Editing a nanobody against ribosomal protein bS6

The surface this nanobody covers on bS6, a protein of the bacterial small ribosomal subunit, is a set of beta strands and a neighbouring loop. The strands mix hydrophobic side chains with arginines, and the loop carries a tyrosine.

Target sequence: MKDFYYETMYILRADLTEEQVEQAIAKYQTLLTEAGAEVQDTQHRGKRRLAYLINKQREGIYVQINYTGDGSQIAPLERALRLSEEVLRFLTVKQEVRPPAPVAVEA

Starting nanobody: QLQLVESGGGLVQAGGSLRLSCTASGSAFEMGWFRQGPGKEREFVAVIETRSGTTYYVDSVKGRFTISRDNAKNTLYLQMNSLKSEDTAVYYCAARLSIISPFAYWGKGTRVTVSS

Modelled complex:
């Protein structure tokens, strides 16, 4: 089996409307599926305060997308995220074939 | 517990350079430098994502400061060039464990004084 589990978190500008957020989510889901990935889940993690100002923004809308693929999907996804004016920040994590660990917040 | 220890602060004349170091006891998603000048709130200076090496800087230090990390030594650096009096502050090393978490781990700080 050559497929891997990936998680991409991207942070959208907080001043987007609900419709604009839905359009962004749909855009990146479609980009992944057209590149051959299987989207497992998309989570709207809500508006949250950023750890530091990015482009003078204090908040952002966090979206998490979990998908499987052979790795070829990462570059086009991240290029689209990097070029998008609505995206403040993103991070992709490749996971092993082990069960996902719970999201930990340190004591 | 992730522990952070800064060093390298000191007195320097405007236009000079200093290099700050921060040794970490473990891994983090992102590490960086914040500073607090006299009578001011703590402000972001620079960060580096430990896995990708991607960096972000506050505008006022771009082109003058360079953040870097030595993975083998678990050590974060801040090279500060062309220092200005407004760079005078206590510089703190900080870390966070995920992109969604706040910076929860902080060093005690190292003082940088830039004289004119």
């Amino acid at each position: 089996m050559k497929d891997f589990y990936y998680e991409t978190m991207y942070i959208l500008r907080a001043d987007l409307t609900e419709e604009q957020v839905e359009q962004a989510i749909a855009k990146y889901q479609t980009l992944l599926t057209e590149a051959g990935a299987e989207v497992q889940d998309t989570q709207h993690r809500g508006k949250r305060r950023l750890a530091y100002l990015i482009n003078k923004q204090r908040e952002g809308i966090y979206v998490q997308i979990n998908y499987t693929g052979d790795g070829s999907q990462i570059a086009p996804l991240e290029r689209a995220l990097r070029l998008s004016e609505e995206v403040l920040r993103f991070l992709t994590v490749k996971q092993e074939v082990r069960p996902p660990a719970p999201v930990a917040v340190e004591a | 517990q992730l522990q952070l220890v800064e060093s390298g602060g000191g007195l320097v004349q405007a236009g000079g350079s200093l290099r700050l170091s921060c040794t970490a006891s473990g891994s983090a998603f992102e590490m960086g430098w914040f500073r607090q000048g006299p009578g001011k709130e703590r402000e972001f200076v620079a960060v580096i994502e430990t896995r990708s090496g991607t960096t972000y800087y506050v505008d006022s230090v771009k082109g003058r400061f360079t953040i870097s990390r030595d993975n083998a030594k678990n050590t974060l650096y801040l090279q500060m060039n062309s220092l200005k009096s407004e760079d005078t502050a206590v510089y703190y090393c900080a870390a966070r464990l995920s992109i969604i978490s706040p910076f929860a781990y902080w060093g005690k700080g190292t003082r940088v004084t830039v004289s004119s």

All structures and effects here come from computational assessment of the interface, with no experiment behind them. Numbering is sequential along each chain and follows no antibody scheme. Every edit is to the binder, and each candidate is built on and compared with the working design, the best so far.

Under the F29Y and Y56Q variant, interaction with the target is predicted to be favoured. Binder Tyr29 rests on target Leu91 as phenylalanine did. The slimmer Gln56 keeps the contact with target Tyr52 and the hydrogen bond to target Arg89, but no longer lies against that arginine. Arg89 also loses its salt bridges to binder Glu30 and Glu49, and its closeness to the like-charged binder Arg96. Neither edit can be credited alone, and both enter the working design.

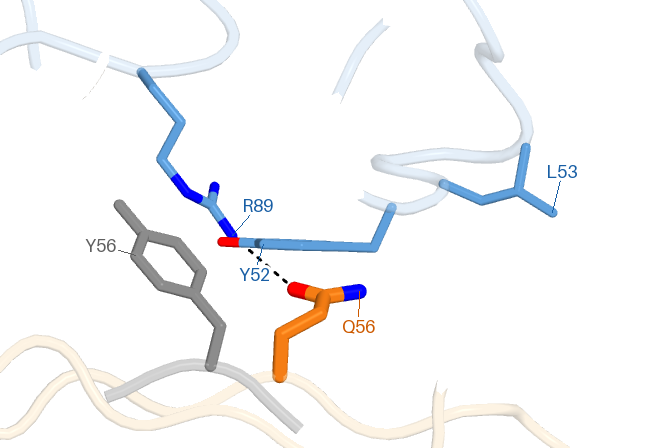
Y56Q beside target Tyr52, Leu53 and Arg89, with the old side chain gray, the new one orange and target residues blue. The close-ups each come from a single predicted structure, whose polar contacts are dashed; the text counts only contacts that most of the models share.

What E30D with Q56Y does to predicted binding is reduce it sharply. In the working design, Glu30 hydrogen-bonds to target Tyr52 and Gln56 to target Arg89. Aspartate, one carbon shorter, may fall short of the tyrosine, but the candidate has no reliable pose in which to check this. Both edits are dropped.

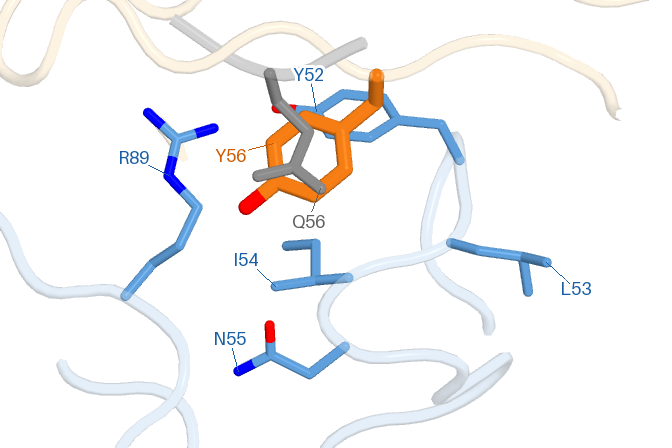
Q56Y near target Tyr52, Leu53 and Arg89.

Upon Y29T and F103V, the complex is expected to form far less readily. Two binder rings give way to small branched side chains: Tyr29, which lay on target Leu91, and Phe103, which covered target Ala51 and Tyr52. Lost packing is a plausible cause, though the new contacts are uncertain. The working design stands.

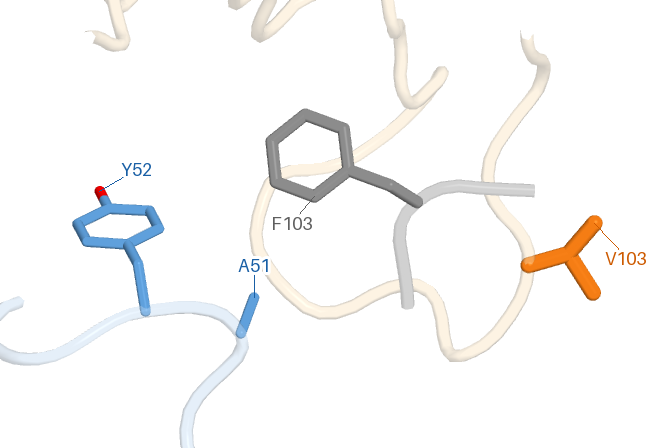
F103V overlaid on the earlier pose, with target Ala51 and Tyr52.

Versus the working design, the Q56R and R96W candidate is predicted to be much the weaker binder, and is set aside. It cannot be placed with confidence. Arginine at binder position 56 might repel target Arg89, glutamine's hydrogen-bond partner, and tryptophan adds rigid bulk where binder Arg96 only grazed target Ala51 and Tyr52.

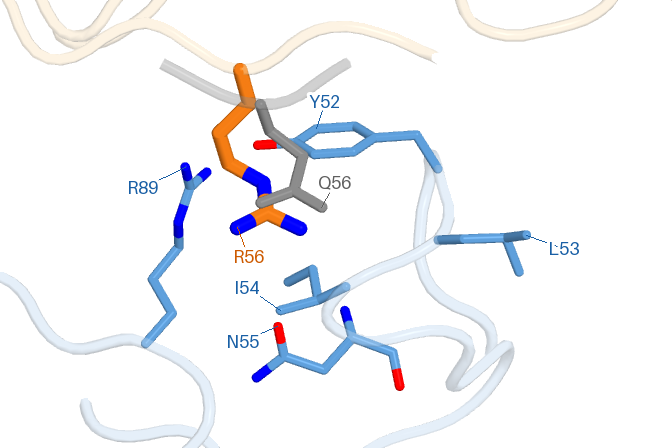
Q56R near target Tyr52, Leu53 and Arg89.

As for V47I with I100Q, the binder ends up binding far worse in the model, and neither edit stays. Binder Val47 sat against target Tyr52, and binder Ile100 against target Arg48 and Tyr62. An extra carbon could crowd the first site and a polar amide could suit the second poorly, but no dependable pose emerges to show either.

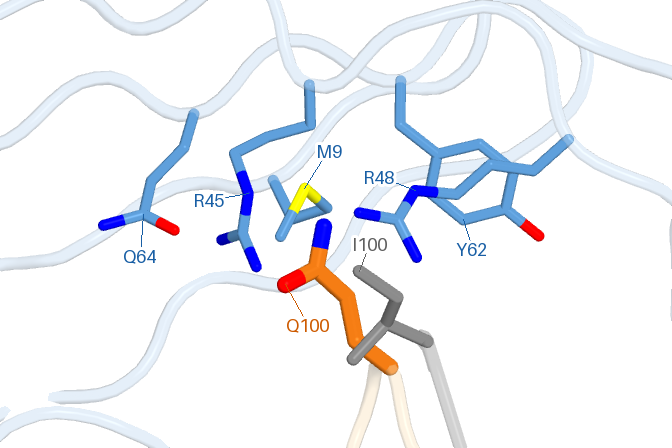
I100Q overlaid on the earlier pose, with target Met9, Arg45, Arg48 and Tyr62.

Under the Y29I and E49Y variant, interaction is predicted to be strongly disfavoured, so the working design is unchanged. Binder position 29 loses the ring that met target Leu91, while a large ring replaces Glu49, which hardly reached target Phe90 and Leu91. With the placement unresolved, the contacts cannot say which matters.

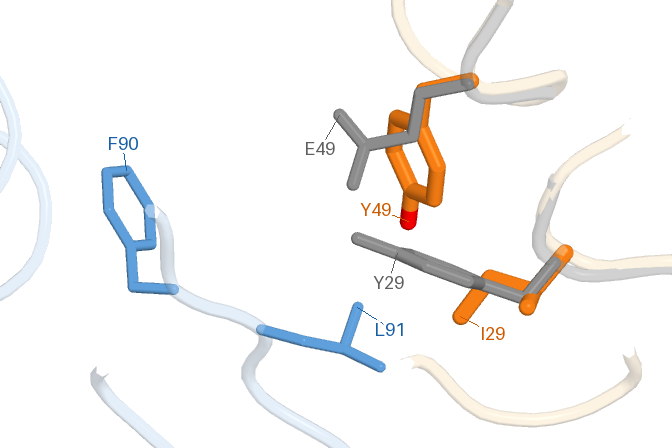
E49Y and Y29I overlaid on the earlier pose, with target Phe90 and Leu91.

What R51S with T54R does to computed binding is improve it greatly. Ser51 gives up the arginine's salt bridge to target Glu78 and hydrogen bond to the backbone of target Thr92. Where Thr54 had no lasting contact, Arg54 hydrogen-bonds to target Tyr52 and lies against target Arg89. Arginines can stack their flat ends despite like charge, which may apply here. Binder Gln56 adds a hydrogen bond to the backbone of target Leu53, and binder Arg96 settles on target Ala51. A fuller grip on the loop may explain the gain, and both edits are carried forward.

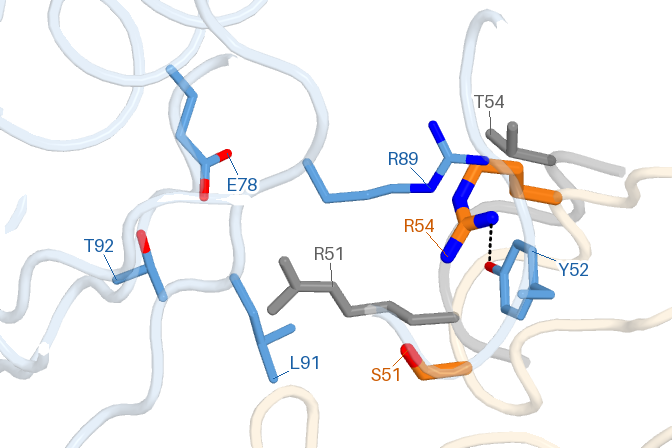
T54R and R51S with target Tyr52, Glu78, Arg89 and Thr92.

Upon V47M and R54W, the modelled complex forms far less readily, and the pair is discarded. Both binder positions touched target Tyr52. Methionine is longer than valine, and tryptophan is unlikely to reproduce the arginine's hydrogen bond, so the fit around that tyrosine may suffer. No trustworthy pose confirms it.

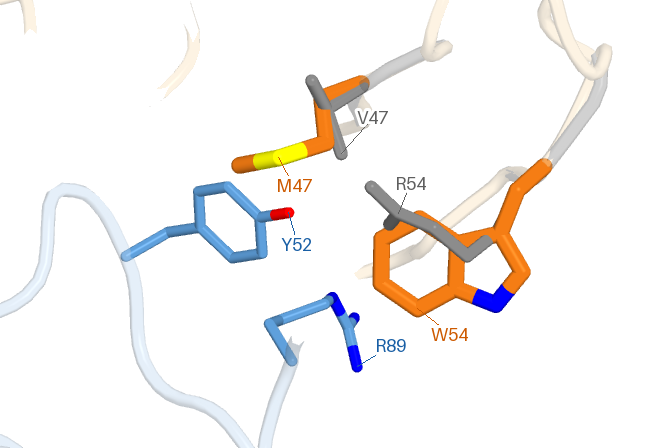
R54W and V47M overlaid on the earlier pose, with target Tyr52 and Arg89.

Versus the working design, the R54T and Q56Y candidate is expected to be a far weaker binder, and is not kept. Thr54 loses steady contact, and Tyr56 leans on target Tyr52 and Arg89 without either of glutamine's hydrogen bonds. Binder Arg96 leaves target Ala51 and is again near Arg89. Salt bridges from binder Glu30 and Glu49 to Arg89 return, apparently without making up for these losses.

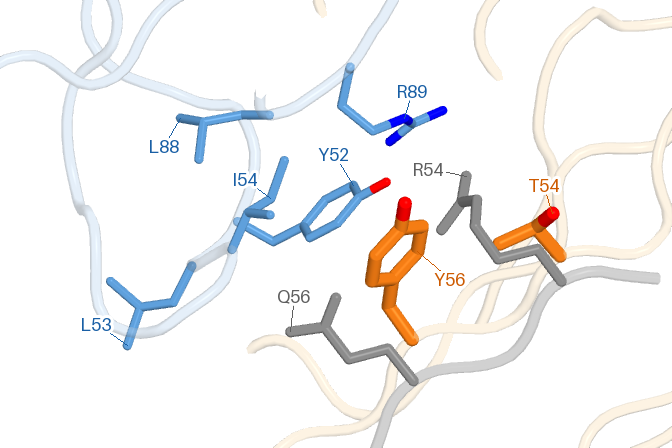
Q56Y and R54T with target Tyr52, Leu53 and Arg89.

As for I99F with A104N, the binder is predicted to end up binding better. Phe99 keeps isoleucine's contacts with target Met9, Ile11, Arg89, Phe90 and Leu91, and also reaches target Tyr62. Binder position 104 makes no steady contact before or after, so the ring's broader cover of this largely hydrophobic patch is the likelier cause, although it is not tested alone. Both edits join the working design.

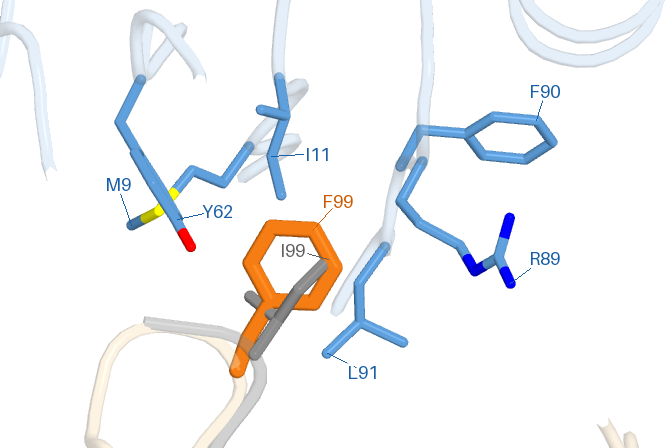
I99F among target Met9, Ile11, Tyr62, Arg89, Phe90 and Leu91.

Under the F99I and I100E variant, computed interaction is heavily disfavoured, and the edits are dropped. In the working design, Ile100 touches target Met9, Arg45, Arg48 and Tyr62. Glu100 keeps Met9 and forms salt bridges with both arginines, but neither edited residue now meets Tyr62. The charge pairs may not repay the lost packing and the cost of taking water from a carboxylate.

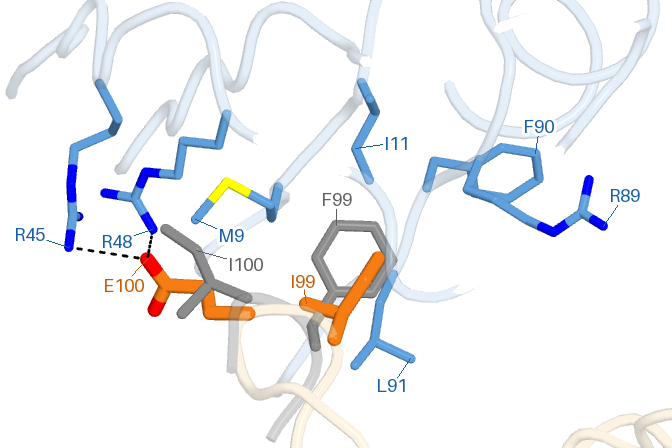
F99I and I100E with target Met9, Ile11, Arg45 and Arg48.

What Q56Y with I100E does to predicted binding is reduce it, leaving the working design in place. Glu100 again pairs with target Arg45 and Arg48, this time retaining Tyr62. Tyr56 lacks glutamine's hydrogen bonds, and binder Arg54 moves its hydrogen bond from target Tyr52 to the backbone of target Phe90. Tyr52 also loses packing from binder positions 30 and 56, so a looser hold on the loop may contribute.

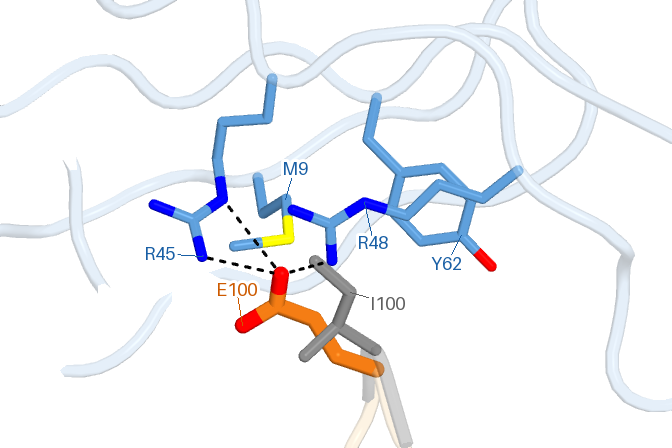
I100E with target Met9, Arg45, Arg48 and Tyr62.

Upon E49R and R54Y, the complex is expected to form much less readily, and neither edit is retained. One reverses the charge of a binder residue that only brushed target Leu91, and the other removes the arginine spanning target Tyr52 and Arg89. Either could be responsible, as the new arrangement is uncertain.

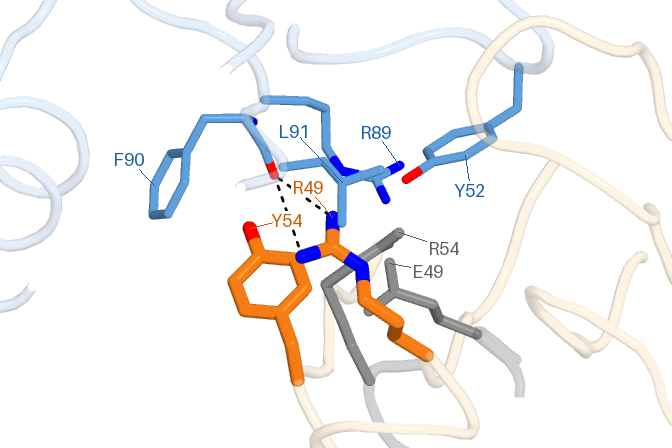
R54Y and E49R with target Tyr52, Arg89, Phe90 and Leu91.

Versus the working design, the R54W and I100Y candidate is modelled as much the weaker binder, and is set aside. Trp54 still meets target Arg89 but makes no hydrogen bond to target Tyr52, and Tyr100 loses target Arg48. Binder Gln56 loses its hydrogen bonds too. New polar links from binder Tyr29, Glu30 and Glu49 to Arg89 seem a poor exchange.

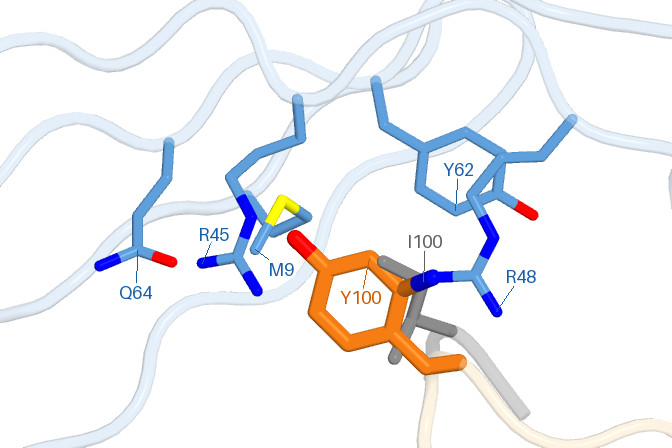
I100Y with target Met9, Arg45, Arg48 and Tyr62.

As for Y29L with I100L, the binder ends up with far worse predicted binding, so the working design stands. Leu100 keeps isoleucine's partners, but Leu29 scarcely reaches target Leu91. The binder shifts, losing the hydrogen bonds from Arg54 to target Tyr52 and from Gln56 to target Leu53, while its glutamates again pair with target Arg89. A ring at position 29 may help set the binder's orientation.

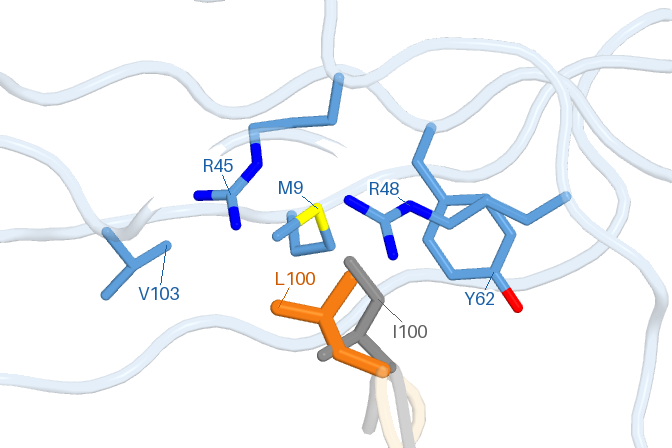
I100L with target Met9, Arg45, Arg48 and Tyr62.

Under the E30R and R54N variant, interaction is expected to be strongly disfavoured, and the pair is discarded. Both replaced side chains hydrogen-bonded to target Tyr52. Reversing the charge of one and shortening the other probably disrupts those bonds, though no reliable pose is available to inspect.

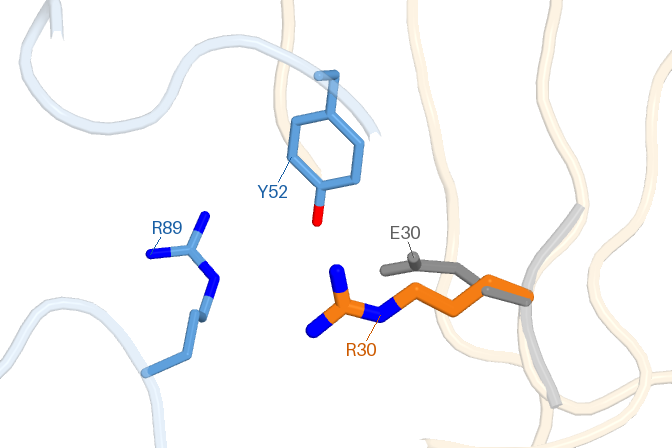
E30R overlaid on the earlier pose, with target Tyr52 and Arg89.

What F99L with I100L does to modelled binding is reduce it, and neither edit is kept. Leu100 again touches the same residues as isoleucine, while Leu99 misses target Tyr62 and binder Arg96 comes off target Ala51. This fits the idea that position 99 benefits from a ring's reach as well as from being hydrophobic.

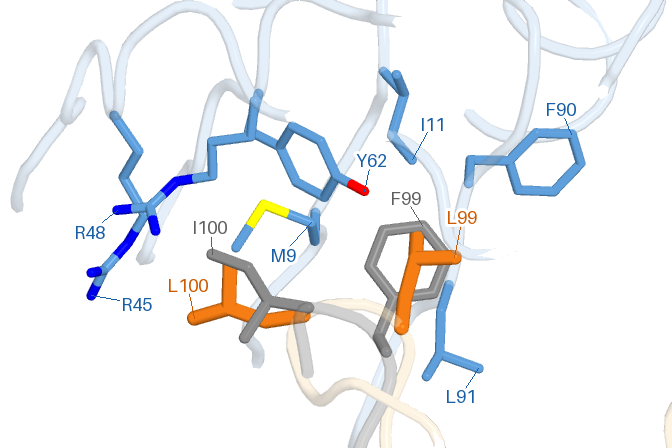
F99L and I100L with target Met9, Ile11, Arg45, Arg48 and Tyr62.

Upon E49M and R96Y, the complex is predicted to form far less readily, and the edits are dropped. Binder Glu49 only skimmed target Leu91, and binder Arg96 rested on target Ala51. The candidate cannot be confidently placed, and these modest contacts do not explain so large a loss.

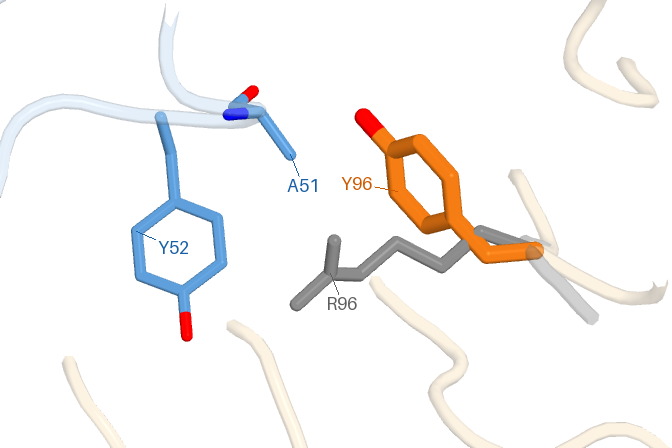
R96Y overlaid on the earlier pose, with target Ala51 and Tyr52.

The best design overall carries F29Y, R51S, T54R, Y56Q, I99F and A104N. Its interface is confidently modelled, and it is predicted to bind far better than the starting nanobody.

Final sequence: QLQLVESGGGLVQAGGSLRLSCTASGSAYEMGWFRQGPGKEREFVAVIETSSGRTQYVDSVKGRFTISRDNAKNTLYLQMNSLKSEDTAVYYCAARLSFISPFNYWGKGTRVTVSS

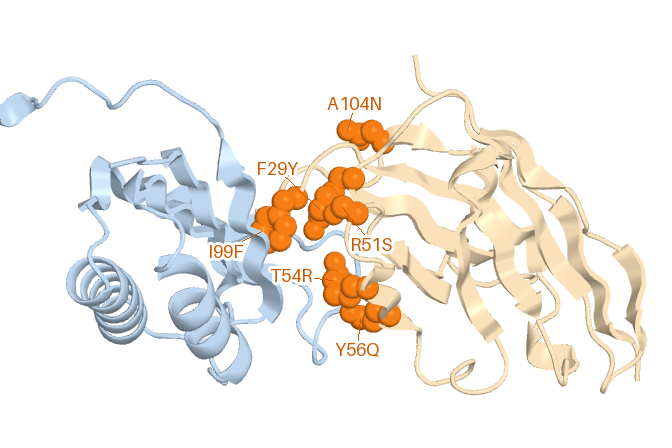
The whole final complex, with the target pale blue, the binder pale orange and side chains that differ from the start as orange spheres.

On the target's strands, the predictions favour hydrophobic cover: binder Phe99 across the patch from Tyr62 to Leu91, Ile100 beside it, and an aromatic residue at position 29 against Leu91. At the loop, they favour surrounding target Tyr52, with packing from binder Phe44, Val47 and Phe103 and hydrogen bonds from the long side chains of Glu30 and Arg54. Binder Gln56 completes this by linking the loop's backbone to target Arg89.

The predictions argue against aliphatic or small replacements at binder position 29, rings at 54 and 56, and giving up packing or loop hydrogen bonds for salt bridges to the target's arginines. They also favour leaving binder Glu49 and Arg96 alone, despite their light contacts. Because the edits all come in pairs, each preference at a single position remains an inference.